# A minibinder for a bacterial four-helix bundle protein

The binder covers a largely hydrophobic surface formed by neighbouring helices of its target, a bacterial four-helix bundle protein. Charged and polar side chains dot the patch and its edges.

Target sequence: MEKSTSFPSEEKFCLIDQLRRAAVTITSNIAEGFNRKTPLDKIHFYYTAISSVSEIQSQLYIAHDLQYITVKTFSNLMSESVEIHKLINGLIKYMKNHT

Starting binder, 67 residues: EEEEEIEEEILELVEELEKISGRGSPAVKLLVRAVRLALELDLDERSKRQIRTALKIVIPEVRAAQR

The binder's second helix lies along this surface, with its Leu30 near the target's Phe34 end of the patch and its Leu41 at the target's Arg20 end. The following loop and third helix cover the target's stretch from Arg20 to Phe34.

All structures and changes in binding described here are computed, and none is measured. Each variant is made from the current lead, the best design so far, and compared with it.

## R33H

What happens when the binder's Arg33 becomes histidine?

Prediction: R33H is expected to be harmless, and the lead stays as it is. Arginine forms a salt bridge with the target's Glu80 and rests against its Glu83, Ile84 and Leu87. The shorter histidine hydrogen-bonds to Glu80 and keeps the Glu83 and Ile84 contacts, but no longer reaches Leu87. The salt bridge appears dispensable.

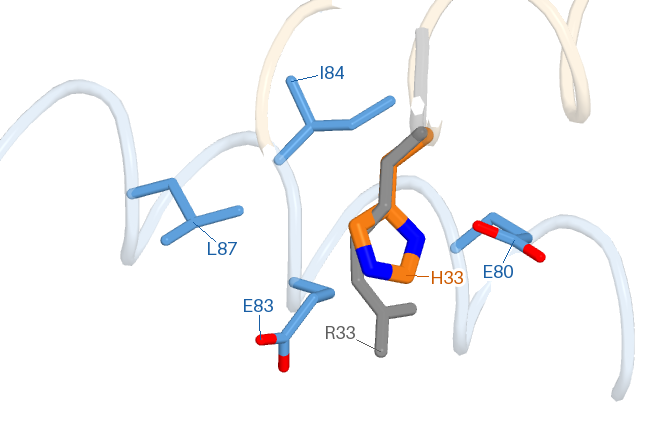
R33H beside the target's Glu80, Glu83, Ile84 and Leu87, with the old side chain gray, the new one orange and target residues blue. In every panel, a dashed line is a polar contact in that particular model; only those that persist from model to model count as bonds in the text.

## L41A

How does alanine fare in place of the binder's Leu41?

Prediction: L41A is predicted to bind more weakly and is set aside. Leucine, at the end of the second helix, nestles against the target's Leu19, Arg20 and Leu77 and makes a backbone hydrogen bond to Arg20. Alanine only grazes this area, and the binder's Glu40 also loses touch with Leu77. A sizeable hydrophobic side chain probably holds this end of the helix down.

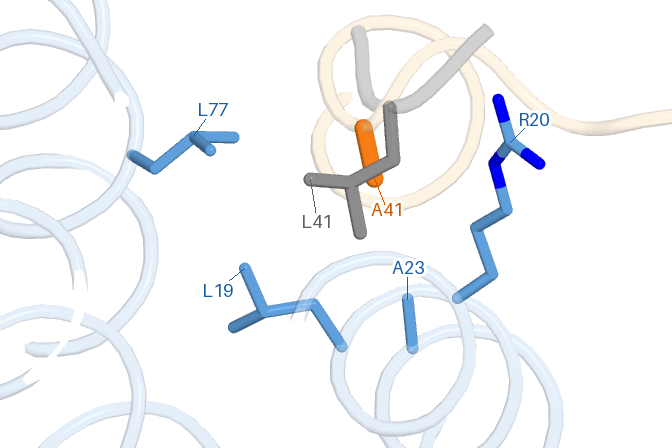
L41A with the target's Leu19, Arg20, Ala23 and Leu77.

## A34L/V35S

What follows from leucine at binder position 34 and serine at 35?

Prediction: A34L/V35S ranks far lower and is dropped. In the lead, the binder's Ala34 makes a backbone hydrogen bond to the target's Thr27, which its Val35 just brushes. The variant cannot be placed reliably on the target. Leucine may be too large for so close an approach, but the changes cannot be judged separately.

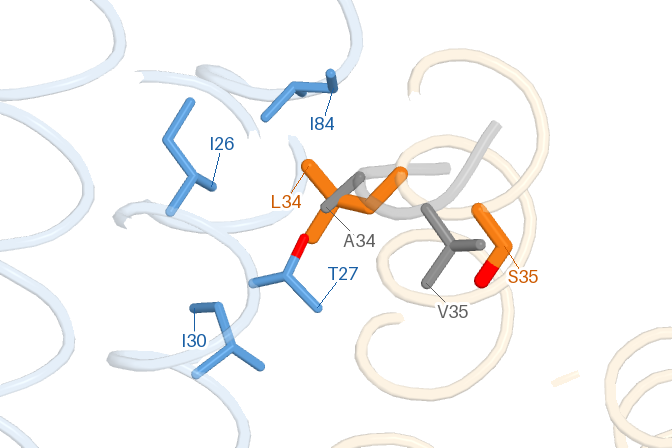
A34L/V35S with the target's Ile26, Thr27, Ile30 and Ile84.

## A34V/I57L

What about valine at binder position 34, with leucine at 57 in the third helix?

Prediction: Predicted affinity is lower for A34V/I57L, so the lead stands. Valine touches the target's Ile26, Thr27, Ile30 and Ile84, but alanine's backbone hydrogen bond to Thr27 is gone, as is the contact between binder Ala38 and target Ala23. Binder residue 57 skims the target's Asn35 both before and after. The branched valine may prop the helices apart, though leucine could share the blame.

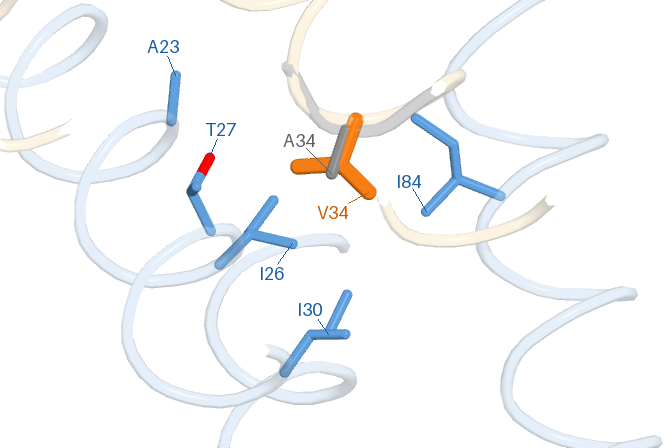
A34V with the target's Ala23, Ile26, Thr27, Ile30 and Ile84.

## R33T

What does threonine do in place of the binder's Arg33?

Prediction: R33T ranks about level with the lead and does not replace it. Threonine gives up the salt bridge to the target's Glu80 and touches only its Ile84. Meanwhile, the binder's Lys29 forms a salt bridge with the target's Glu83, which may compensate. As with histidine, the interface seems to manage without arginine here.

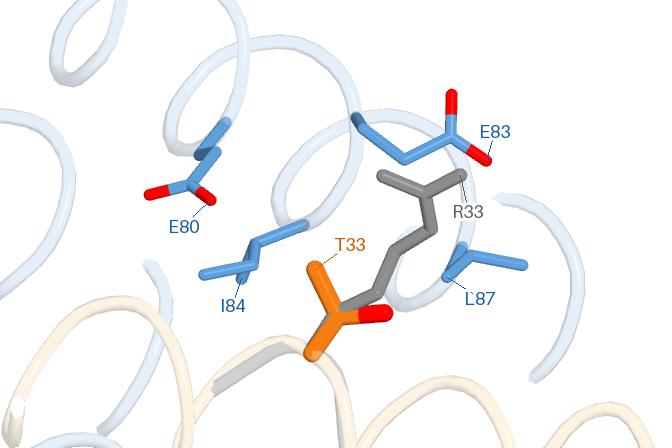
R33T with the target's Glu80, Glu83, Ile84 and Leu87.

## L30A/L43F

How does the binder respond to alanine at 30 and phenylalanine at 43?

Prediction: L30A/L43F is predicted to be very harmful and is discarded. The binder's Leu30 sits among the target's Ile30, Ile84, Leu87, Ile88 and Leu91, whereas alanine reaches only Leu87. In the binder's loop, phenylalanine leans on the target's Arg20 as leucine does. Binder Leu31, Leu37 and Ala38 also lose contacts, suggesting a shifted second helix. This variant alone cannot show which change is responsible.

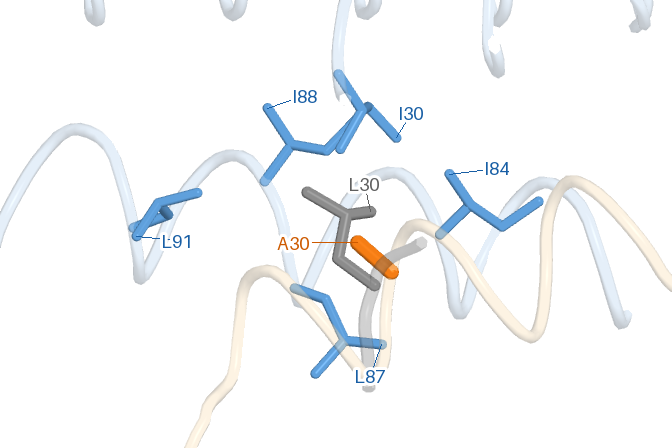
L30A with the target's Ile30, Ile84, Leu87, Ile88 and Leu91.

## Q50Y

What is the effect of tyrosine in place of the binder's Gln50?

Prediction: The predicted effect of Q50Y is negative, and glutamine stays. From the third helix, glutamine lies against the target's Val24. Tyrosine keeps that contact and extends to the target's Ser28. The contacts do not explain the decline, although a rigid ring may fit less easily than a flexible polar side chain.

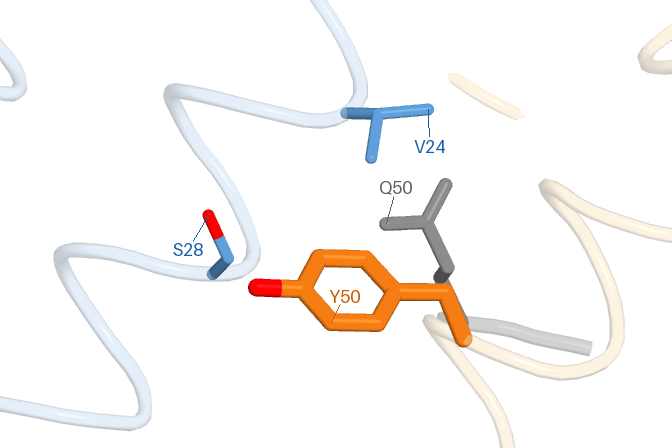
Q50Y with the target's Val24 and Ser28.

## S47G

What happens when the binder's Ser47 becomes glycine?

Prediction: S47G is predicted to bind more tightly and becomes the current lead. Serine and glycine both make only glancing contact with the target's Val24 from the third helix, and binder Leu37 loses its contact with target Leu77. These contacts offer no clear explanation. Removing the side chain may let the neighbouring parts of the binder settle closer.

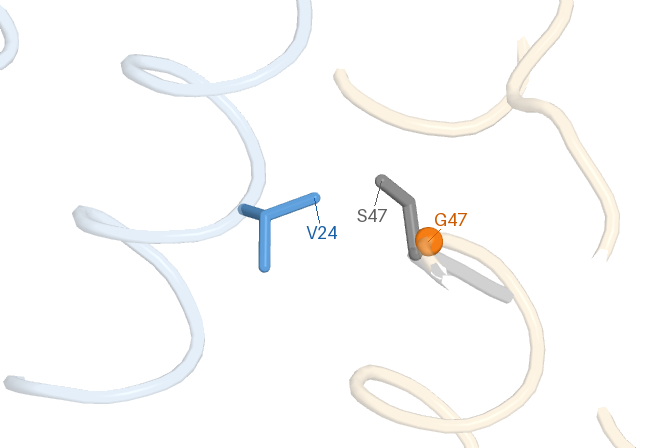
S47G with the target's Val24.

## A38Q/D42Y

How do glutamine at binder position 38 and tyrosine at 42 fare together?

Prediction: A38Q/D42Y is expected to bind far more weakly and is not kept. In the lead, the binder's Ala38 meets the target's Ala23, and its loop residue Asp42 makes a backbone hydrogen bond to the target's Arg20. No dependable bound arrangement emerges for the variant. Glutamine could crowd the close alanine pairing, or tyrosine could disturb the loop.

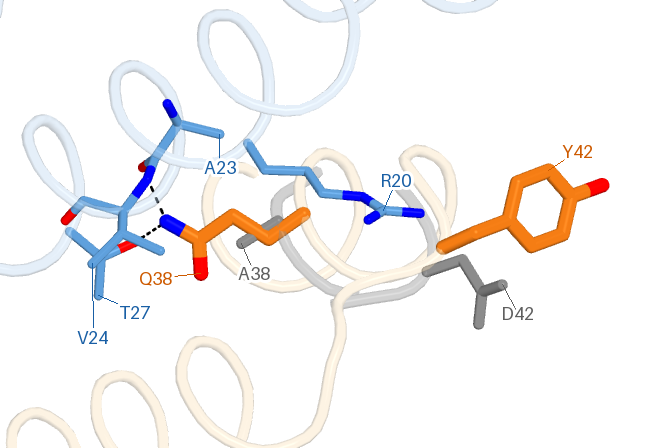
A38Q/D42Y with the target's Arg20, Ala23, Val24 and Thr27.

## A34K/L43A

What comes of lysine at binder position 34 and alanine at 43?

Prediction: A34K/L43A ranks much lower, leaving the lead unchanged. The binder's Ala34 sits against the target's Thr27, and its Leu43 now covers the target's Arg20 and Val24. The variant's position on the target is uncertain. Lysine would push a long, charged side chain into a tight, mostly hydrophobic spot, while alanine would strip bulk from the loop. Either could be costly.

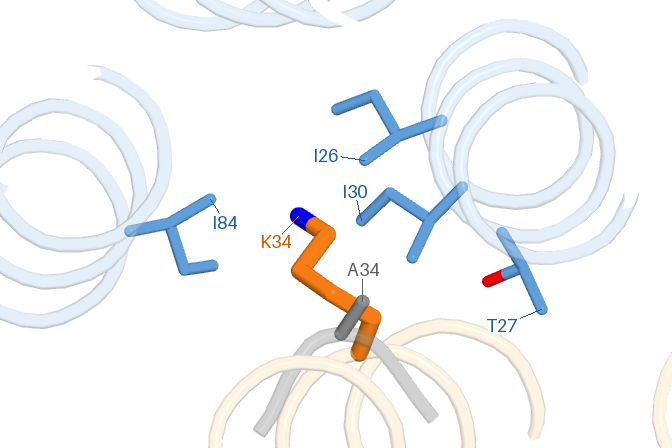
A34K with the target's Ile26, Thr27, Ile30 and Ile84.

## I57V

What does shortening the binder's Ile57 to valine do?

Prediction: I57V leaves predicted affinity about the same and is not carried forward. Both side chains only skim the target's Asn35. Neither can hydrogen-bond to its amide, so trimming a carbon probably changes little.

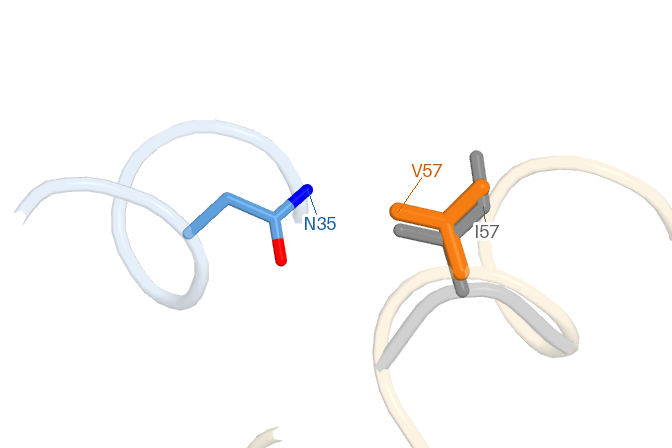
I57V with the target's Asn35.

## A54L

How does leucine compare with the binder's Ala54?

Prediction: A54L is predicted to be harmful, so alanine remains. On the third helix, alanine lightly touches the target's Thr27 and Ala31. Leucine presses against both and against the target's Ser28. The added contact brings no benefit, perhaps because the helices already lie too close for a larger side chain.

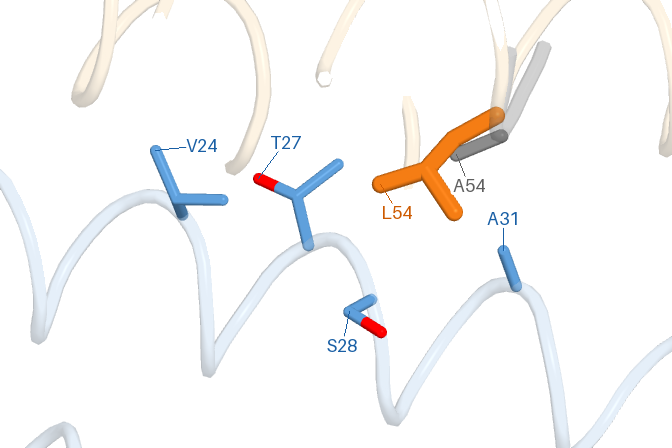
A54L with the target's Val24, Thr27, Ser28 and Ala31.

## L37R/E40A

What happens with arginine at binder position 37 and alanine at 40?

Prediction: Predicted affinity is much lower for L37R/E40A, which is dropped. The binder's Leu37 rests on the target's Ile84. Arginine keeps this contact and reaches the target's Glu80, but forms no salt bridge. Alanine loses the contact that binder Glu40 makes with target Leu77, and binder Leu41 slips off target Leu19. A charge on the hydrophobic face, a loosened helix end, or both may be responsible.

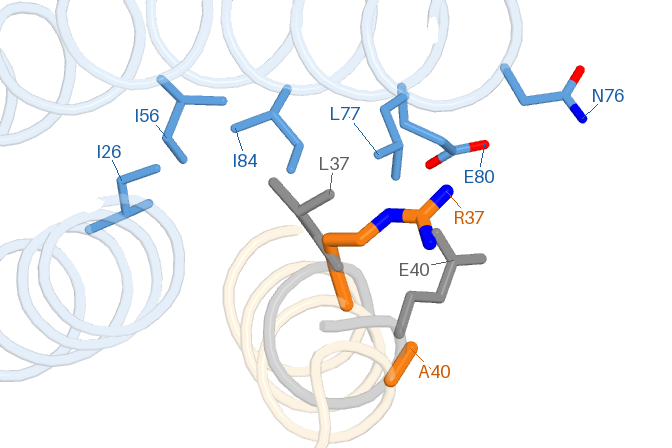
L37R/E40A with the target's Ile26, Ile56, Asn76, Leu77, Glu80 and Ile84.

## K29I/L43W

What results from isoleucine at binder position 29 and tryptophan at 43?

Prediction: K29I/L43W has a strongly negative predicted effect and is set aside. In the lead, the binder's Lys29 lies against the target's Leu87, and its Leu43 against the target's Arg20 and Val24. The variant yields no trustworthy complex. Tryptophan may overfill the space by the loop, but the isoleucine cannot be cleared.

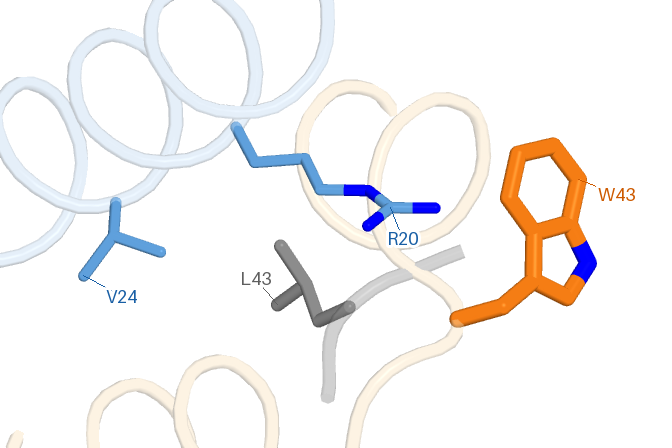
L43W with the target's Arg20 and Val24.

## A27N/V58P

How does the binder take asparagine at 27 and proline at 58?

Prediction: A27N/V58P ranks lower, and the lead holds. Asparagine touches the target's Phe34 and Leu91, as alanine does, but brings a polar amide to these hydrophobic residues. Proline keeps valine's contact with the target's Phe34 and loses the one with its Ala31. Lacking a backbone NH, proline may also distort the third helix. Neither change is tested alone.

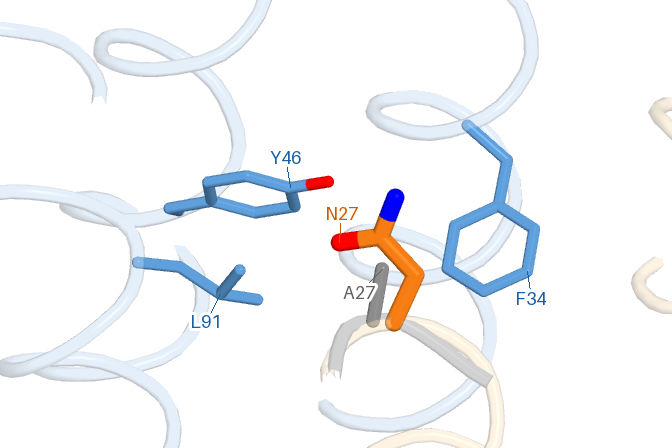
A27N with the target's Phe34, Tyr46 and Leu91.

## A34S/I57T

What do serine at binder position 34 and threonine at 57 do together?

Prediction: A34S/I57T is predicted to be helpful and becomes the current lead, retaining S47G. Serine preserves alanine's backbone hydrogen bond to the target's Thr27 and adds another through its hydroxyl. Threonine hydrogen-bonds to the target's Asn35, which isoleucine only brushes. Binder Leu31 and Glu61 also gain contacts with target Ala31 and Phe34, respectively. Small hydroxyl side chains plausibly satisfy polar partners without crowding, but the credit belongs to the pair.

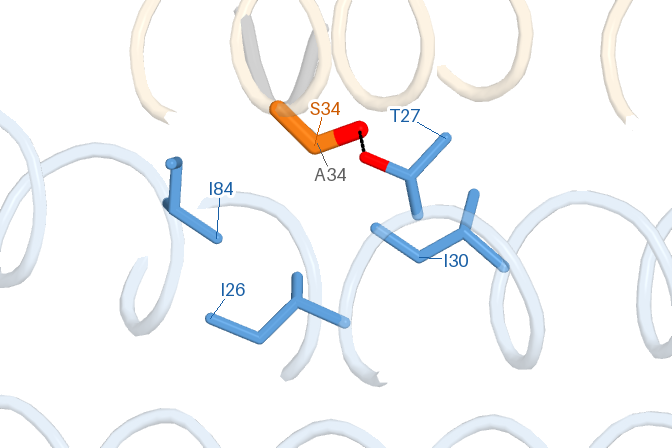
A34S with the target's Ile26, Thr27, Ile30 and Ile84.

## L30A

What happens when the binder's Leu30 alone becomes alanine?

Prediction: L30A is predicted to be harmless, with no clear gain, so leucine stays. Alanine touches the target's Ile30 and Leu87 but loses its Ile84, Ile88 and Leu91. Binder Pro26 and Arg33 pick up contacts with Leu91 and Ile84, respectively, perhaps offsetting the loss. This points toward L43F, or the combination, as the trouble in L30A/L43F, although the lead has changed in between.

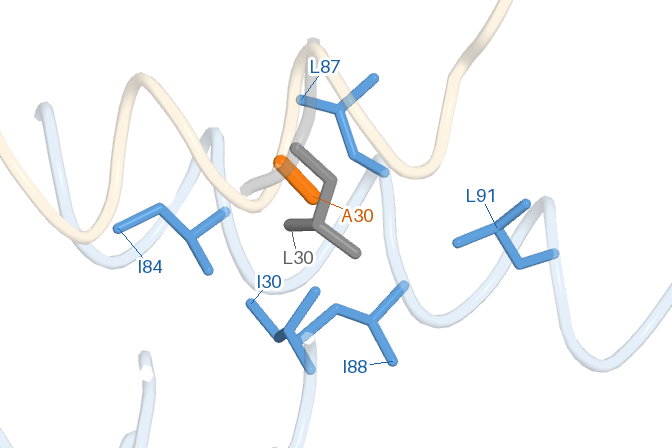
L30A with the target's Ile30, Ile84, Leu87, Ile88 and Leu91.

## The final design

The best design overall carries A34S/S47G/I57T. It ranks far higher than the start, and its interface is modelled with confidence.

Final sequence: EEEEEIEEEILELVEELEKISGRGSPAVKLLVRSVRLALELDLDERGKRQIRTALKTVIPEVRAAQR

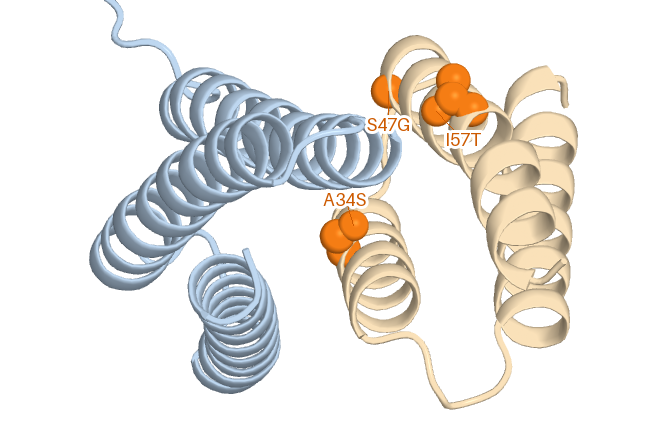
The whole final complex, with the target pale blue, the binder pale orange and side chains that differ from the start as orange spheres.

## What this target wants from a binder

The predictions favor a hydrophobic second helix seated close to the target. Binder Leu41, against target Leu19 and Arg20, has the clearest support for needing a sizeable hydrophobic side chain. Binder Leu37, Leu43 and Val58 also look worth keeping, though they are changed only in pairs. Binder Leu30 touches much of the hydrophobic patch yet tolerates alanine in the final design, and binder position 33 needs no salt bridge.

Where the helices approach closely, the predictions favor small binder residues: glycine at 47, alanine at 54 and, less certainly, alanine at 38. They also favor serine at 34 together with threonine at 57, hydrogen-bonded to the target's Thr27 and Asn35.

They argue against leucine at binder position 54 and tyrosine at 50, despite the extra contacts. Paired changes further caution against large or branched residues at binder position 34, arginine at 37, aromatic rings at 43 and proline at 58.